Designing a minibinder for a Streptomyces universal stress protein

The target is a nucleotide-binding universal stress protein of the UspA family from Streptomyces.

Target sequence: MSDRSTAPADEARVVVGVDGSESSLRALDMAAEEADRRGAALEMLYSASWPRRSRVPVTESDLDSIRVAAAVVLDDAGQRAQQRVPGLRTVPRIHTESLPADALVAASRTAALTVVGTRGHGGFSGLLVGSVSLRVAVHAQGPLLVVGDSREKEAAERGSVLVGLNSEADEAAVRFGFEEAARRGASLRVLHAWSLPRMPGRLQLPPREAEQAREAASELVRGAVHRLSGEHPGVSVSADEKGGSPPATLIEASRTADVMIVAVHRSARRRLGLQLGPVAHAVLHHAHCPVVIVPTPTG

Starting binder sequence: MSEKEFNRFLQERILYFVKRGDYDGLLDFYFRVFGEDMEDVYELIEQVYYNQEFLYESGLLDEKEEELYKDLEKEFEKLI

Structure prediction before any mutation:
């Protein structure tokens, strides 16, 4: 199959990674709904994975077997998407020359949303997100929706979108949150979780400094909402701050959200190996709803 | 093996390889256990560390798990 269907130049598309696992099928369901809310096509991407630790050469018979397996997975995925969203335009894609994560990262450069599950066929541990999903989260060039395990089965009934705001640099995540709330007909909560700096020789700040920190947090979140609310007058939005550990605060808040959005700011010069940071990792493992990672472009 | 015992085993093996700077060994271990390639060993180390940090701060680790986390914290701080 060499036919490549291209969306019209003015239309966004939603791309989902599929491998036939339960995790990827949950991701497919959410991706189909996102594509429907956007009026966009759903691209279903299957990428054959060669174990790099294997030294067995790939034969033409092996390639034929891969094409057959991919066709089965993609046909099942297409039927499932059509059952969920009748009339949805779906576009199957097979990649045999790239690793799954690389194919998804490449797609994220142009997709309006890229969607993955937290685990593939090899996922077993609550300690780890699957290697493909983690790599895509680290390297995605556009918004990434990560769909968790089966314990999130009732998220869509809450009518709420949550944005975790860390700084003024997170405007892209707040904008995504307004747009997503508008698409869903949902309310938007923008939440800034903050912790007090630890002073040498002190267990807590004096009351006046604590109040100043809270006021600064309030100004940050109100400012972020104010700059964008005029563009989305139909979205019911709240601007909240809460003192406490940012990861724990956001994870608790995710219990009442249909989706949580956080920004990721990548800087190779700051930390060796650090790509997502502690908040993104915590929410990817522990959030009680699907998570959107919004990367910021490097200048 | 229970999920808790397996997670402890993973942390012990990750710590073993990290302490020795044997990152190729860690990648081989990951492949043997999960049947998947891991592209960047630091992505694995970071994921494990921040997950355990969250659990530690939430009071969800038992005494043995806290000891492993403290050792992992020490090694992770050397990397940043």
């Amino acid at each position: 199959m060499s036919d490549r269907s291209t969306a019209p130049a003015d239309e966004a598309r939603v791309v989902v990674g599929v491998d036939g696992s339960e995790s990827s099928l949950r991701a497919l369901d959410m991706a189909a709904e996102e594509a429907d809310r956007r009026g966009a096509a759903l691209e279903m991407l299957y990428s054959a994975s060669w174990p790099r630790r294997s030294r067995v050469p790939v034969t033409e018979s092996d390639l034929d077997s891969i094409r057959v397996a991919a066709a089965v997975v993609l046909d099942d995925a297409g039927q499932r998407a059509q059952q969920r969203v009748p009339g949805l335009r779906t576009v199957p894609r097979i990649h045999t020359e790239s690793l799954p994560a690389d194919a998804l990262v490449a797609a994220s450069r142009t997709a309006a949303l890229t969607v993955v599950g937290t685990r593939g066929h090899g996922g077993f541990s609550g300690l780890l997100v699957g290697s493909v999903s983690l790599r895509v989260a680290v390297h995605a060039q556009g918004p990434l929706l990560v769909v968790g395990d089966s314990r999130e089965k009732e998220a869509a009934e809450r009518g709420s979108v949550l944005v975790g705001l860390n700084s003024e640099a997170d405007e892209a995540a707040v904008r995504f949150g307004f747009e997503e709330a508008a698409r869903r007909g949902a309310s938007l909560r923008v939440l800034h979780a903050w912790s007090l700096p630890r002073m040498p020789g002190r267990l807590q700040l004096p009351p006046r400094e604590a109040e100043q920190a809270r006021e600064a947090a309030s100004e940050l979140v109100r400012g972020a909402v104010h700059r964008l609310s005029g563009e989305h007058p139909g979205v019911s939005v709240s601007a909240d701050e809460k003192g406490g550990s940012p990861p724990a605060t956001l994870i608790e808040a995710s219990r009442t959200a249909d989706v949580m959005i956080v920004a990721v700011h990548r800087s190779a010069r700051r930390r060796l190996g650090l790509q997502l940071g502690p908040v993104a990792h915590a929410v990817l493992h522990h959030a009680h709803c699907p998570v959107v990672i919004v990367p910021t472009p490097t200048g | 093996m229970s999920e808790k015992e397996f997670n402890r085993f993973l942390q012990e093996r990750i710590l073993y390889f990290v302490k020795r700077g044997d990152y190729d060994g860690l990648l081989d271990f990951y492949f043997r256990v999960f049947g998947e390639d891991m592209e960047d060993v630091y992505e694995l180390i970071e994921q494990v560390y921040y997950n355990q940090e969250f659990l530690y701060e939430s009071g969800l680790l038992d005494e043995k798990e806290e000891e492993l986390y403290k050792d992992l914290e020490k090694e992770f701080e050397k990397l940043i």

Every structure and binding outcome here is a computed prediction, with no measurement behind it.

Problem: What is the expected affinity change when binder phenylalanine 17 is mutated to tyrosine?

Solution: None to speak of. Neither ring makes lasting contact with the target from this spot in helix 1, so the added hydroxyl probably has little to act on. The starting design remains the current lead.

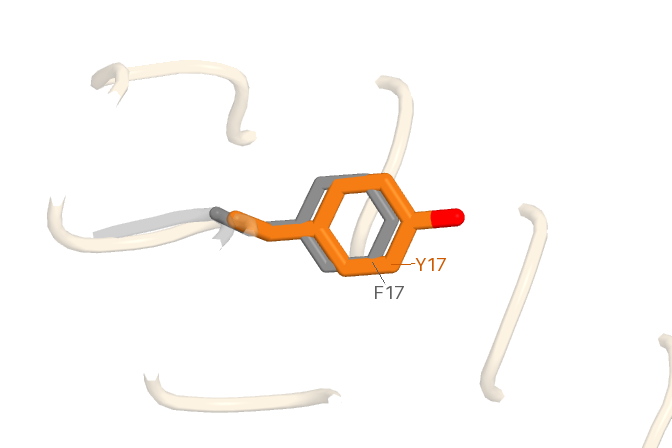
Phenylalanine 17 to tyrosine, with no target residue near enough to draw; close-ups show the old side chain in gray, the new in orange and target residues in blue. Each close-up shows one of several predicted models, with close polar atoms joined by dashes; the description keeps to bonds found in a majority of the models.

Problem: If the current lead acquires glutamate 39 to glutamine, which way is binding predicted to move?

Solution: Upward. In the loop before helix 3, Glu39 forms a salt bridge with target Arg52 and rests against target Leu99 and Arg135. Glutamine gives up the bridge but keeps the packing. Target Asp102 lies close by, so shedding a negative charge without losing length may outweigh the lost bridge. This candidate becomes the current lead.

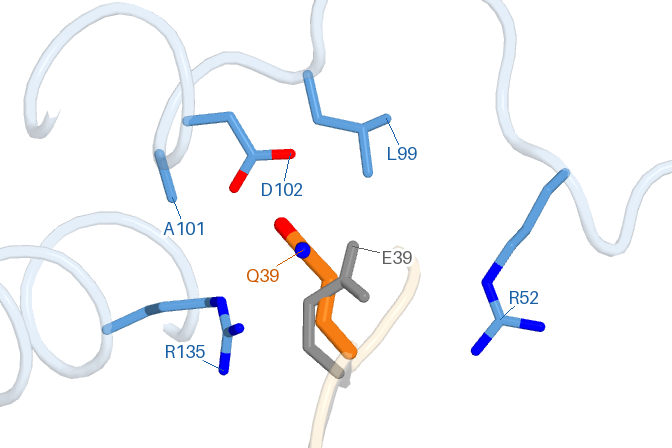
Glutamate 39 to glutamine, with target Arg52, Leu99, Asp102 and Arg135.

Problem: Predict the consequence of binder glutamate 43 to isoleucine for target engagement.

Solution: Probably weaker engagement. From helix 3, Glu43 forms a salt bridge with target Arg135 and a hydrogen bond with target His139. Isoleucine still lies against target Leu134, Arg135 and Val138, but can make neither polar bond, which likely explains the decline. The lead keeps Glu43.

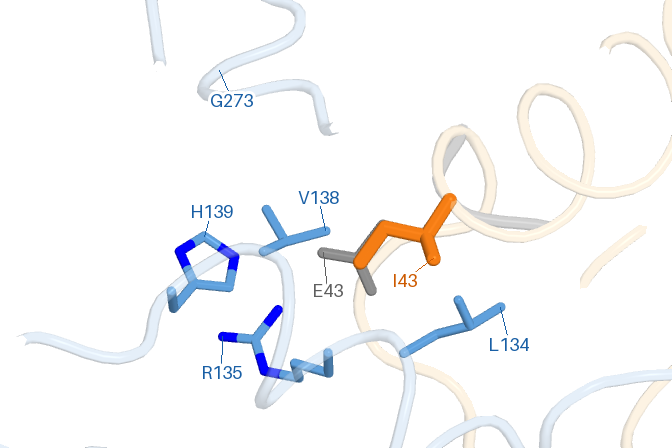
Glutamate 43 to isoleucine, with target Leu134, Arg135, Val138 and His139.

Problem: How is affinity expected to change with binder tyrosine 42 to arginine?

Solution: It decreases. Tyr42, in helix 3, only grazes target Leu272, and arginine finds no stable partner. So faint a contact explains little, though a positive charge may be unwelcome near target Arg270 and Arg271. Tyr42 stays.

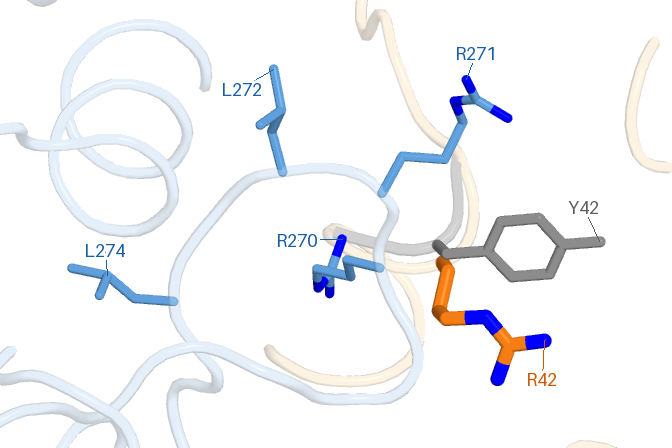
Tyrosine 42 to arginine, with target Arg270, Arg271, Leu272 and Leu274.

Problem: Suppose the current lead takes on glutamine 39 to asparagine. Where does modelled binding go?

Solution: Downward, most likely. Asparagine offers the same neutral amide on a shorter side chain, and it keeps contact with target Arg135 while losing target Leu99. Binder Leu27 and Asp37 also lose contacts with target Arg53. Reach appears to matter alongside charge in this loop, and Gln39 is retained.

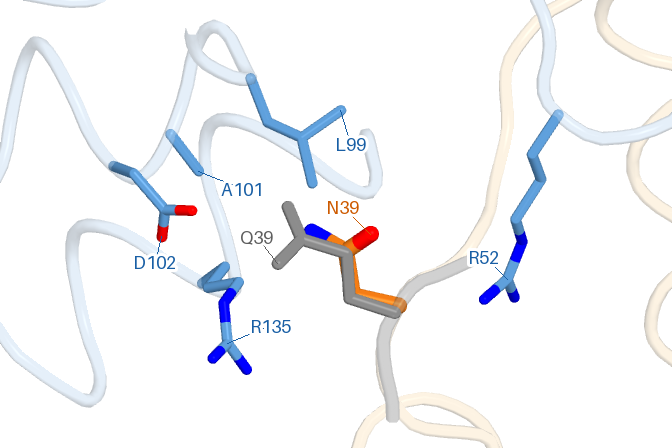
Glutamine 39 to asparagine, with target Arg52, Leu99, Asp102 and Arg135.

Problem: What do you predict binder leucine 27 to valine does to target engagement?

Solution: It probably weakens it. Leu27, in helix 2, leans on target Arg53, which the shorter valine hardly reaches. Binder Phe31 and Asp37 also lose contact with target Pro51, and Asp37 loses a hydrogen bond to the backbone of target Arg52. Leucine may help seat this whole target loop, and it stays in the lead.

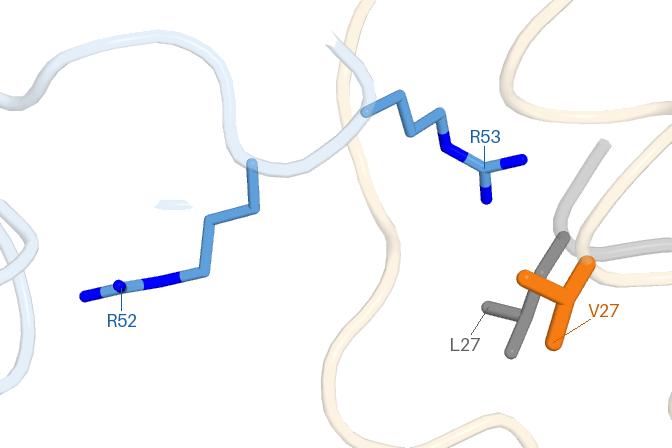
Leucine 27 to valine, with target Arg52 and Arg53.

Problem: What affinity change is expected for the candidate with binder glutamate 46 to glycine?

Solution: An increase. Glu46, in helix 3, touches and hydrogen-bonds to target His281, whereas glycine only brushes target Leu274 and His281. Binder Glu43 also loses contact with target Val138. In exchange, binder Asp40 gains a hydrogen bond to the backbone of target Gly273, and binder Tyr42 packs against and hydrogen-bonds to target Arg271.

Glycine usually destabilizes a helix, but here removing the side chain may let the target loop settle closer. This candidate, carrying Gln39 and Gly46, becomes the current lead.

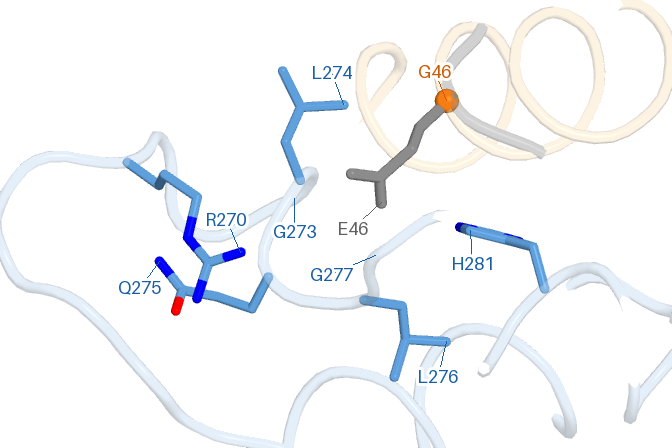
Glutamate 46 to glycine, with target Arg270, Gly273, Leu274 and His281.

Problem: Were the current lead to acquire leucine 79 to lysine, which way would predicted binding move?

Solution: Downward. The backbone of Leu79, in helix 4, hydrogen-bonds to target Arg271, and with lysine only a glancing contact remains. Any residue has that backbone, so the effect is presumably indirect, perhaps through charge repulsion or a shifted helix end. Leu79 is kept.

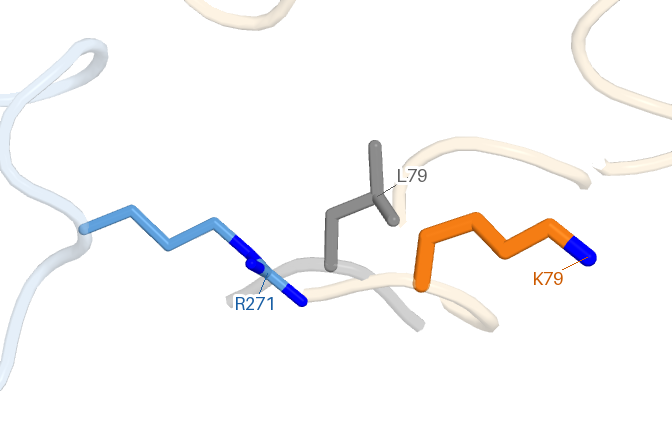
Leucine 79 to lysine, with target Arg271.

Problem: Predict how binder asparagine 7 to histidine affects target engagement.

Solution: Probably no change. In helix 1, Asn7 skims target Leu127, and the larger histidine makes fuller contact with it. Meanwhile binder Phe34 loses its contact with target Gly123, so the small changes may cancel. The lead keeps Asn7.

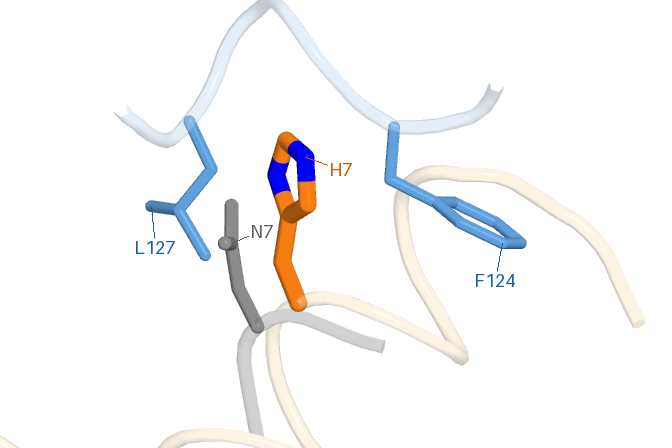
Asparagine 7 to histidine, with target Phe124 and Leu127.

Problem: What is the expected affinity change for binder glutamate 3 to aspartate?

Solution: Essentially none. Both acids sit against target Leu127 from the start of helix 1, so this contact seems to tolerate a shorter side chain. Glu3 stays.

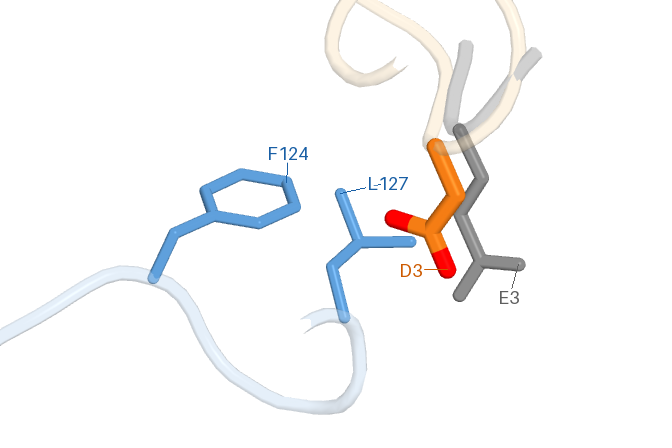
Glutamate 3 to aspartate, with target Phe124 and Leu127.

Problem: If the current lead acquires tyrosine 42 to isoleucine, where is binding predicted to go?

Solution: Sharply downward. In this lead, Tyr42 lies against target Arg271, Gly273 and Leu274 and hydrogen-bonds to Arg271. Isoleucine touches the same residues without that bond. Binder Asp40 loses its hydrogen bond to target Gly273, and binder Gln39 loses one that it now makes to target Asp102. Some packing gained around target Phe124 and Leu127 does not compensate. A branched side chain may support the target loop less well than a flat ring. Tyr42 remains.

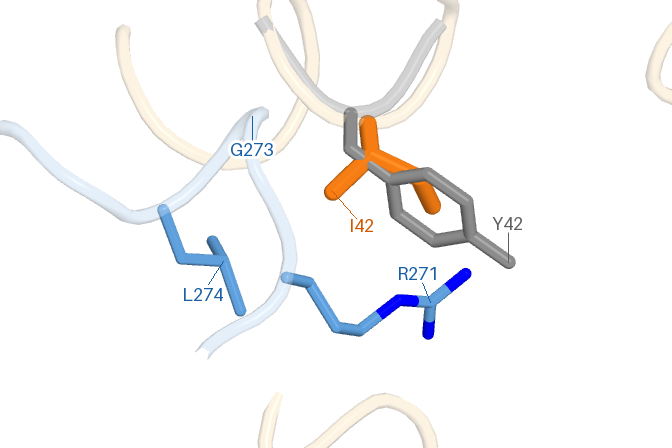
Tyrosine 42 to isoleucine, with target Arg271, Gly273 and Leu274.

Problem: Predict the consequence of binder glutamate 43 to leucine for target engagement.

Solution: Probably weaker engagement. Leucine still touches target Arg135 and Gly273, but loses the salt bridge to Arg135, the hydrogen bond to target His139 and the packing on target Leu134. The bond from binder Gln39 to target Asp102 also disappears. A hydrocarbon seems a poor match for these polar partners, and Glu43 is retained.

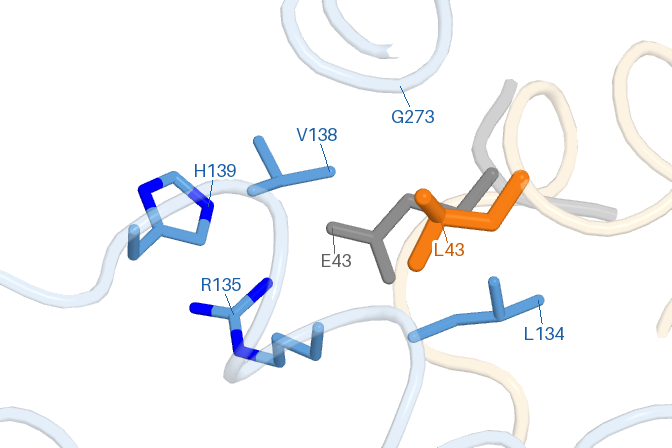
Glutamate 43 to leucine, with target Leu134, Arg135, His139 and Gly273.

Problem: With Gly46 now in the binder, what affinity change is expected from glutamate 43 to isoleucine?

Solution: A large decrease. Isoleucine adds contact with target Val138 but again forfeits the polar bonds to target Arg135 and His139. Binder Glu36 and Asp37 also lose hydrogen bonds to the backbones of target Ser131 and Arg52, respectively. Extra nonpolar contact apparently cannot replace the carboxylate, so the lead is unchanged.

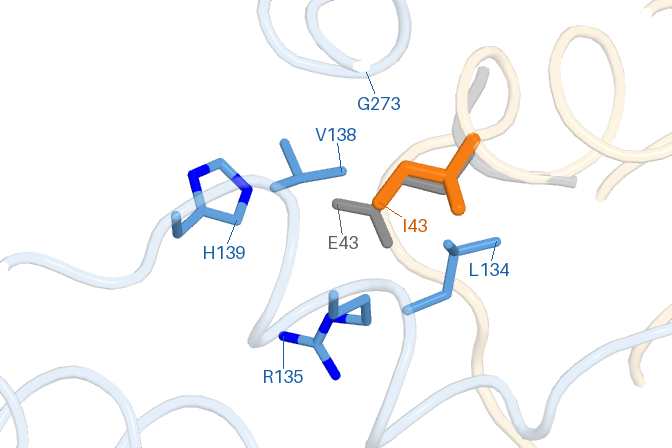
Glutamate 43 to isoleucine, with target Leu134, Arg135, Val138 and His139.

Problem: Suppose the current lead takes on tyrosine 42 to phenylalanine. Which way does modelled binding move?

Solution: Probably nowhere. Phenylalanine loses the hydrogen bond to target Arg271 but keeps the packing against target Arg271, Gly273 and Leu274. Isoleucine lost the same bond and fared far worse, which suggests that the aromatic ring matters more than the hydroxyl. The lead keeps Tyr42.

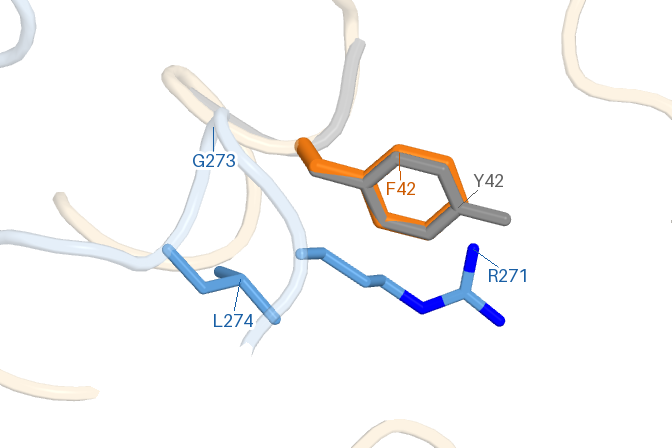
Tyrosine 42 to phenylalanine, with target Arg271, Gly273 and Leu274.

The best design carries two mutations, glutamate 39 to glutamine and glutamate 46 to glycine. It is predicted to bind far better than the starting design, and its interface is modelled with confidence.

Final binder sequence: MSEKEFNRFLQERILYFVKRGDYDGLLDFYFRVFGEDMQDVYELIGQVYYNQEFLYESGLLDEKEEELYKDLEKEFEKLI

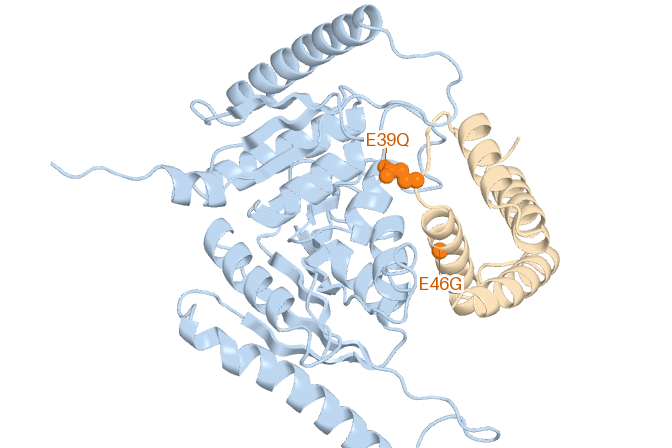
The final complex, with the target in pale blue, the binder in pale orange and the side chains that differ from the start as orange spheres.

The predictions favor a binder with glutamate at 43 to pair with target Arg135 and His139, and a neutral amide at 39 long enough to reach target Leu99 and Asp102. Against the target loop from Arg271 to Leu274, they favor an aromatic ring at 42, glycine over glutamate at 46, and leucine over lysine at 79. Leucine also suits position 27, beside target Arg53. Binder positions 3, 7 and 17 tolerate the substitutions tried.

Other contacts in the model go untested by mutation. Binder Asp28 pairs with target Arg53, Glu36 and Asp37 hydrogen-bond to target Ser131, and Gln47 and Asn51 bond to target His285 and His286. Binder Phe6, Phe31, Phe34, Tyr50 and Phe54 provide aromatic packing.

The predictions argue against isoleucine or leucine at 43, arginine or isoleucine at 42, and shortening the side chains at 27 and 39.